The binder covered a largely hydrophobic patch on an anti-sigma factor antagonist from Actinoplanes, formed by neighboring helices and adjoining loops, with serines and a glutamate at its edges.

Target sequence: MDQTALIDVELDRGHLPAALVVRISGELDFGTTPKVLSVIEGEPPAGSSMIVDLSEVGFCDSSALGVLILVQQATETVGGRTFLAGAQRQVSSALRVTSLDQLFVMCADVDAALHEIRTA

Starting nanobody: QVQLVESGGGSVQAGGSLRLSCAASGSTFKFISMGWFRQAPGKEREGVAALNTIDGRTYYADSVKGRFTVSLDNAKNTVYLQMNSLKPEDTALYYCAATHALISEDFTPEEFRYWGQGTQVTVSA

Backbone model:
Amino acid sequence: MDQTALIDVELDRGHLPAALVVRISGELDFGTTPKVLSVIEGEPPAGSSMIVDLSEVGFCDSSALGVLILVQQATETVGGRTFLAGAQRQVSSALRVTSLDQLFVMCADVDAALHEIRTA
Amino acid sequence: QVQLVESGGGSVQAGGSLRLSCAASGSTFKFISMGWFRQAPGKEREGVAALNTIDGRTYYADSVKGRFTVSLDNAKNTVYLQMNSLKPEDTALYYCAATHALISEDFTPEEFRYWGQGTQVTVSA
């Protein structure tokens, strides 16, 4: 089976211009991260924040962390903030151990992230 | 399409210096990690020096610490390896490598997705 078939990435543009929601499901690792980078190339639009929904991601390695860093850098370049929604225990532990959690706004879910954007 | 092009290899006497360059192109995303590996005849490819582009942290094999320096020129999208006090045992084909992932302190070839063709460094006694 093609390694990229083990991951799904959806863009939800329904909250623009405030935020672009990126929904990821499956395993985010060395074999699957190229698909994610291909989908998010050129995103987000100027002035928009990014909400990365990780609620369906059970595993995250150094390649996954690299993708999240790249999203944060792209979003910061256009003036937005990066929110990580629904990160599971393995994923949030990996971020904390590497001190990468400080780059993101951690939220329980996408709705919580949207609330933070509206009240900021 | 990502391309890594090494240059600066050549022949030098022991004690001499060389500077390798690796020009990176073809990626919309900045590389998170870049570095240099080498392979001598009959030996496995081994890490030489690597750099984290986010925080500037550098990593070196014990055999080259104090003699080699890895650096990055963001404006030119180019990583360098300055090699001083060269020894015959530094003779090898030197490869540039890059990836969109964080690497460990023991940086191994398996952690890197993209590779150059290599540039030969020959150090004569």

Numbering is sequential along each chain, without an antibody scheme. All structures were predicted, and every binding outcome was computed from them rather than measured. The baseline was the best design at each point, initially the starting nanobody.

Trial 1 made F29L+I32L+T99R+R113F in the binder. In CDR1, F29 lay against target L37, I40, E41 and L70, and I32 against I69 and L70. In CDR3, T99 grazed target F30, while R113 hydrogen-bonded to that residue's backbone and touched F30 and P34. The predicted loss was large. No reliable pose emerged, so the cause was unclear, although phenylalanine could not have supplied the arginine's hydrogen bond.

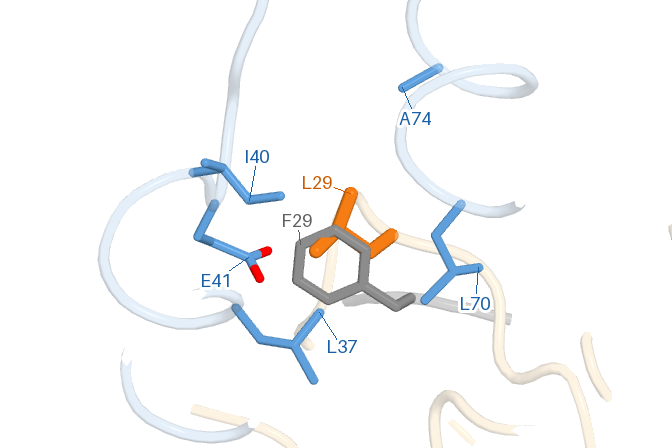
Binder F29L beside target L37, I40, E41 and L70, with the old side chain gray, the new one orange and target residues blue. Throughout, dashed lines are the polar contacts of just the one model drawn; only those that persist from model to model count as bonds in the text.

Trial 2, I54V+R113L, changed the same arginine and CDR2 residue I54, which only brushed target I69 and Q73. It underperformed in silico and could not be placed with confidence. Leucine also lacks a side-chain donor for the target backbone, but the shorter valine may have contributed.

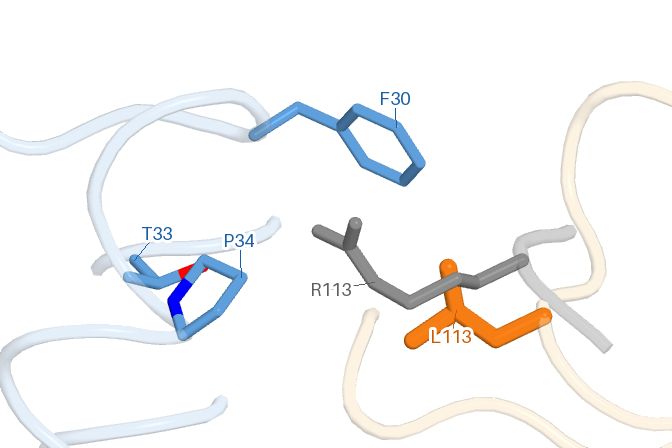
Binder R113L near target F30, T33 and P34.

Trial 3 combined H100Q+L102F in CDR3. H100 rested on target L37 and L70; L102 touched L65 and I69 and hydrogen-bonded to S62 through its backbone. Predicted affinity was lower, and the binding geometry was uncertain. Glutamine may have covered the leucines less well than a flat ring, or phenylalanine may have been too bulky.

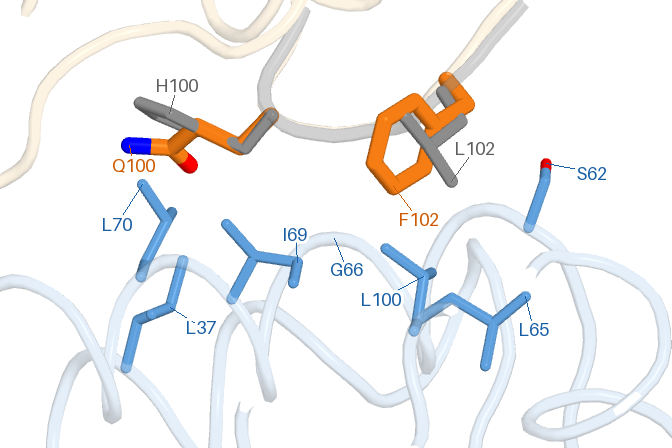
Binder H100Q+L102F among target L37, S62, L65, I69 and L70.

Trial 4 introduced I54Y+H100Y+A101S+L102V, changing the marginal I54, both CDR3 residues just described, and A101, which touched target S63. This variant far outperformed the baseline in silico and replaced it. Y54 reached target I69 and L100, binder Y100 stayed on L37 and L70, and S101 hydrogen-bonded to S63. V102 kept L65 and formed a backbone-to-backbone bond with S62, while binder T28 lost its hydrogen bond to target E41. Wider hydrophobic coverage and a hydroxyl matched to a serine plausibly helped, though no substitution was isolated.

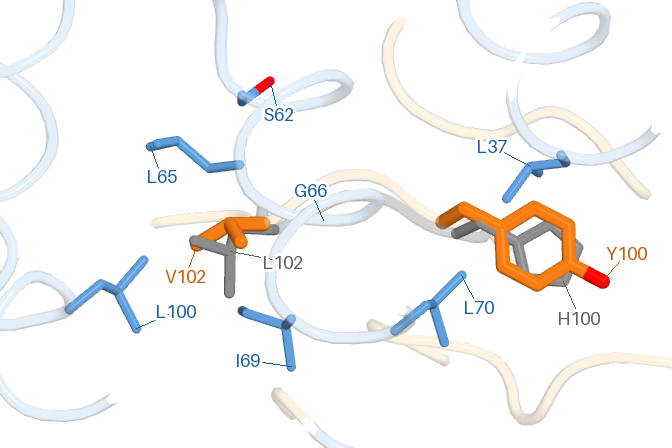
Binder H100Y+L102V among target L37, S62, L65, I69 and L70.

Trial 5 was F29V+Y54F. Binder F29 spanned target L37, I40, E41 and L70, and Y54 covered I69 and L100. The pair was predicted to destabilize the complex greatly. V29 retained only L70 and F54 only I69, although T28 regained its bond to E41. Valine was probably too short to span the patch, but the tyrosine's lost hydroxyl could also have mattered.

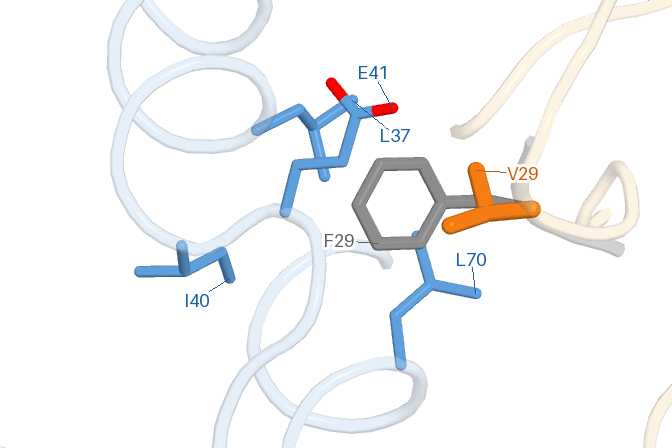
Binder F29V facing target L37, I40, E41 and L70.

Trial 6 paired M34R+Y100H. Binder M34, in CDR1, had no consistent target contact, and Y100 lay on target L37 and L70. A predicted gain made this the baseline. The restored histidine touched the same leucines and R34 formed no lasting contact, so the contacts did not explain the improvement.

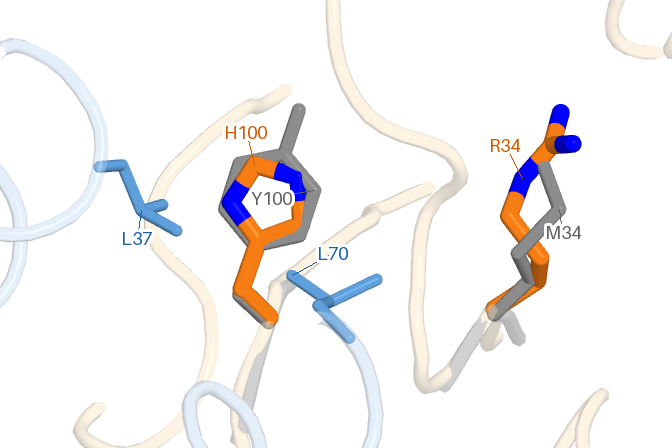
Binder M34R+Y100H, shown with target L37 and L70.

Trial 7 made E110S+R113N in CDR3, where E110 skimmed target F30 and R113 bonded to its backbone and touched F30 and P34. Predicted affinity was much lower. S110 remained marginal, N113 touched F30 without the hydrogen bond or P34, and binder S101 lost contact with target S62. Asparagine can donate hydrogen bonds, but probably lacked the reach.

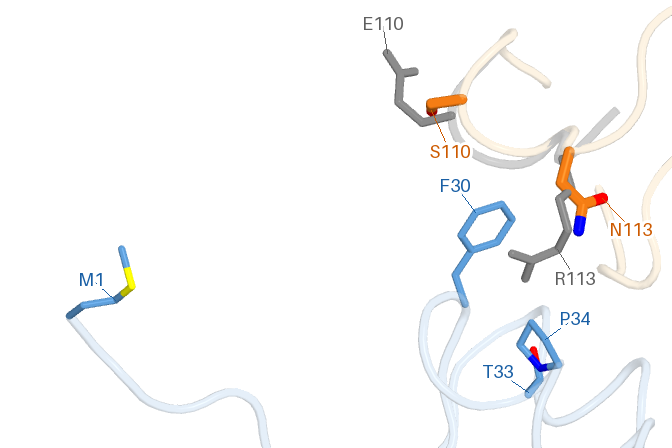
Binder E110S+R113N near target F30, T33 and P34.

Trial 8 applied K30N+Y54L+T99W+E110L. Binder K30 grazed target L70, T99 and E110 grazed target F30, and Y54 lay against I69 and L100. The design underperformed by a wide margin in silico and yielded no dependable pose. Removing the Y54 ring was one possible cause, and crowding by tryptophan another.

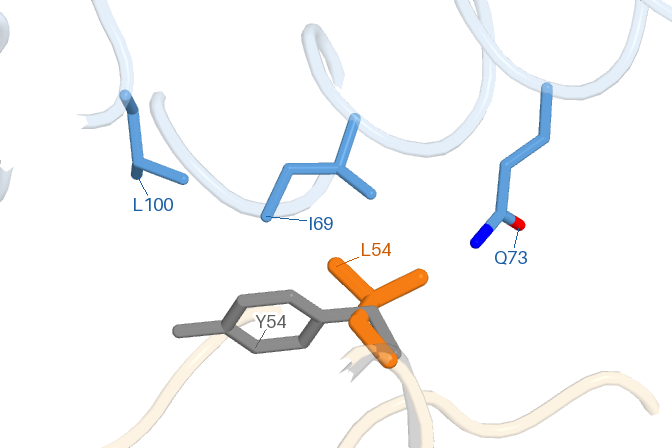
Binder Y54L, overlaid on the earlier design's pose, near target I69, Q73 and L100.

Trial 9 was T28E+Y54F. In this baseline, CDR1 residue T28 touched and hydrogen-bonded to target E41, and Y54 still met I69 and L100. The result was a predicted loss. F54 kept both contacts, whereas E28 put a negative charge close to E41. Repulsion in place of a hydrogen bond was the likelier explanation, though the Y54F change was not cleared.

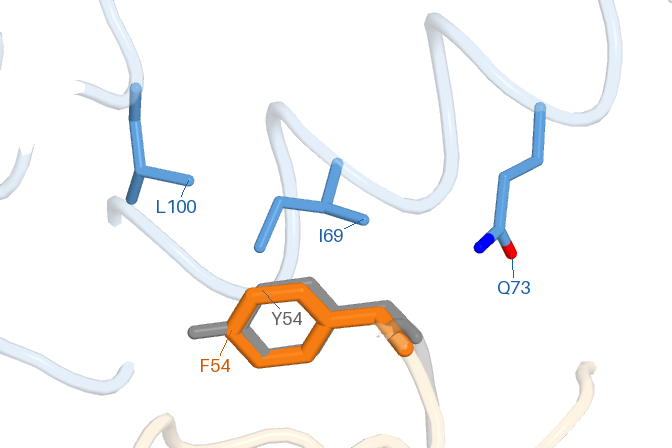
Binder Y54F beside target I69, Q73 and L100.

Trial 10 introduced I32Q+F112A. Binder I32 sat against target G66, I69 and L70, while F112 in CDR3 scarcely reached target F30. Predicted affinity fell sharply, with no trustworthy placement. A polar amide probably suited that nonpolar helix face poorly, and removing the phenylalanine may have weakened support for CDR3.

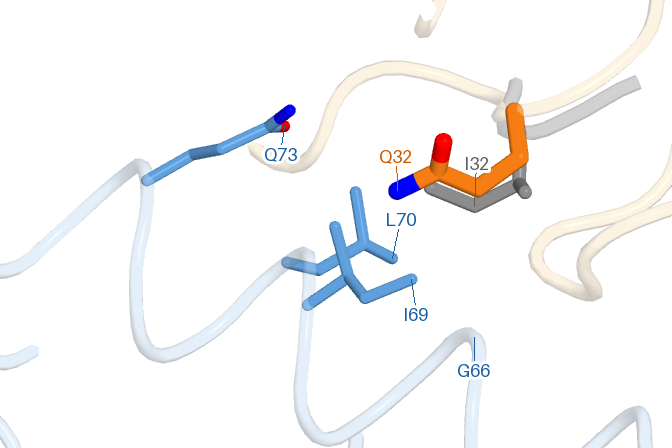
Binder I32Q near target G66, I69, L70 and Q73.

Trial 11, T28L+T99V, replaced the binder threonine bonded to target E41 and the one grazing target F30. It was predicted to destabilize the complex severely, and the pose was unresolved. Both hydroxyls were removed, but since trial 4 had gained without the E41 bond, losing that bond seemed an incomplete explanation.

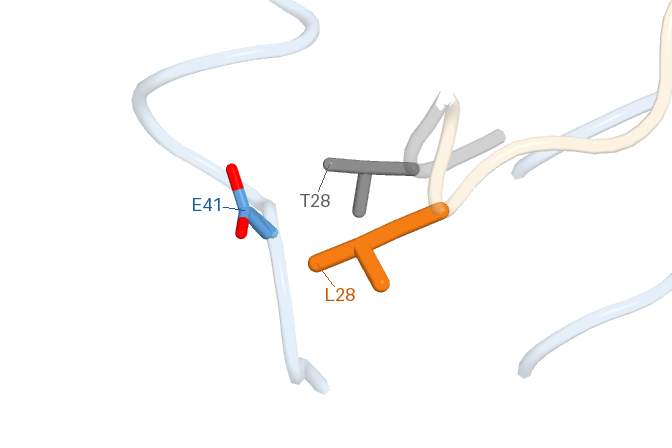
Binder T28L beside target E41.

Trial 12 combined T99Y+H100Y. Binder T99 made only glancing contact with target F30, and H100 lay on L37 and L70. The variant outperformed the baseline in silico and was carried forward. Y99 now rested against F30 and Y100 kept both leucines, although R113 lost target P34. The added aromatic contact was a reasonable explanation, but its effect was not separated from that of Y100.

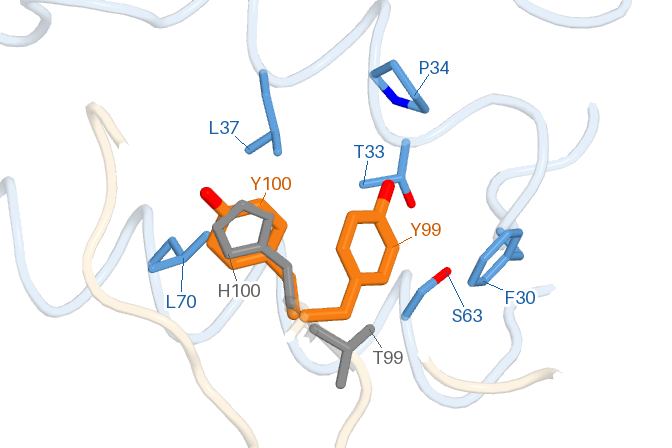
Binder T99Y+H100Y with target F30, P34, L37 and L70.

Trial 13 made I32D+Y54E+S101Q+E111H. Binder I32 touched target G66, I69 and L70, Y54 touched I69 and L100, S101 met S62 and S63, and E111 in CDR3 brushed F30 and S62. A large predicted loss followed, without a credible pose. Burying carboxylates against hydrophobic side chains would be costly, and glutamine may have crowded the serines.

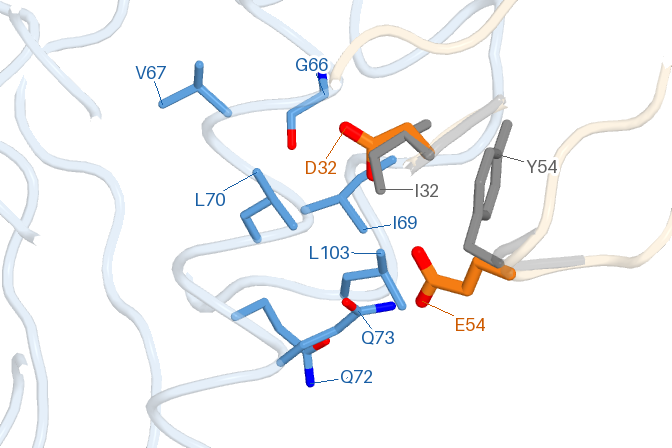
Binder I32D+Y54E, overlaid on the earlier design's pose, near target G66, I69, L70 and Q73.

Trial 14 was Y99H+E111K. Binder Y99 leaned on target F30, and E111 lay at the fringe of F30 and S62. Predicted affinity was far lower. H99 and K111 kept those same neighbors, leaving the loss unexplained by contacts. The smaller, more polar ring or the charge reversal near binder R113 might have been responsible.

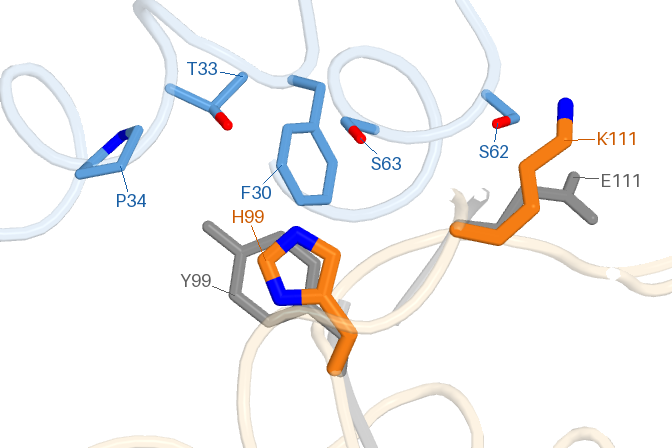
Binder Y99H+E111K near target F30, S62 and S63.

Trial 15 introduced Y100V+V102Y+E111S+R113F. Binder Y100 covered target L37 and L70, V102 touched L65 and bonded to the S62 backbone, E111 brushed F30 and S62, and R113 bonded to the F30 backbone. This design underperformed heavily in silico. V100 added target T33, S63 and G66, Y102 kept the S62 bond but traded L65 for I69, and S111 grazed only F30. F113 touched F30 and P34 without a hydrogen bond. Elsewhere, binder S27 and the T28 backbone bonded to E41 and Y54 reached target L103, but F29 lost E41 and S101 lost S63. The interface had apparently shifted, and the new contacts seemingly did not offset the lost ones.

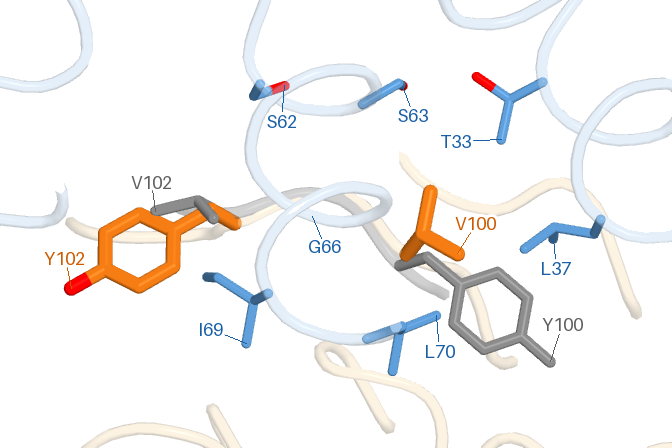
Binder Y100V+V102Y among target T33, L37, S62, S63, I69 and L70.

The best design overall came from trial 12 and carried M34R+I54Y+T99Y+H100Y+A101S+L102V. Its modelled interface was confident, and its predicted affinity was far higher than that of the start.

Final sequence: QVQLVESGGGSVQAGGSLRLSCAASGSTFKFISRGWFRQAPGKEREGVAALNTYDGRTYYADSVKGRFTVSLDNAKNTVYLQMNSLKPEDTALYYCAAYYSVISEDFTPEEFRYWGQGTQVTVSA

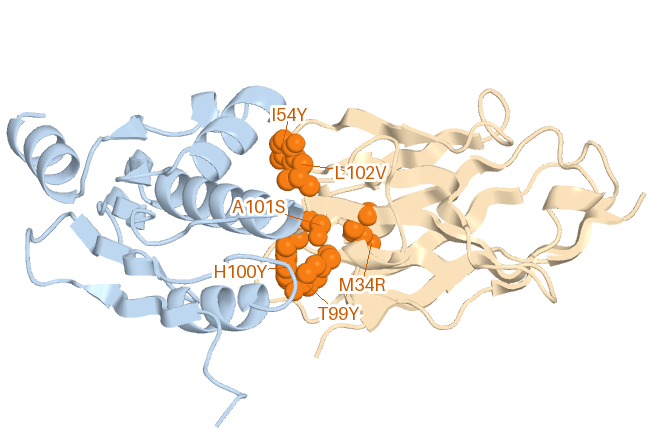
The final complex, with the target pale blue, the binder pale orange and side chains that differ from the start as orange spheres.

The predictions favored hydrophobic coverage of the target's helices: binder F29 across L37, I40 and L70, I32 on G66, I69 and L70, and Y54 on I69 and L100. In CDR3 they favored Y99 against target F30, tyrosine or histidine at binder position 100 over L37 and L70, a small S101 beside S62 and S63, and a compact V102 touching L65 and bonding to the S62 backbone. At the edges they favored T28 beside target E41 and R113 as a long donor to the F30 backbone; every variant replacing that arginine underperformed. They disfavored designs with a smaller residue at binder position 29, polar or acidic residues at 32, an acid at 54 or facing target E41, or an aromatic at 102. Because substitutions always came in groups, these preferences remained inferences about individual positions.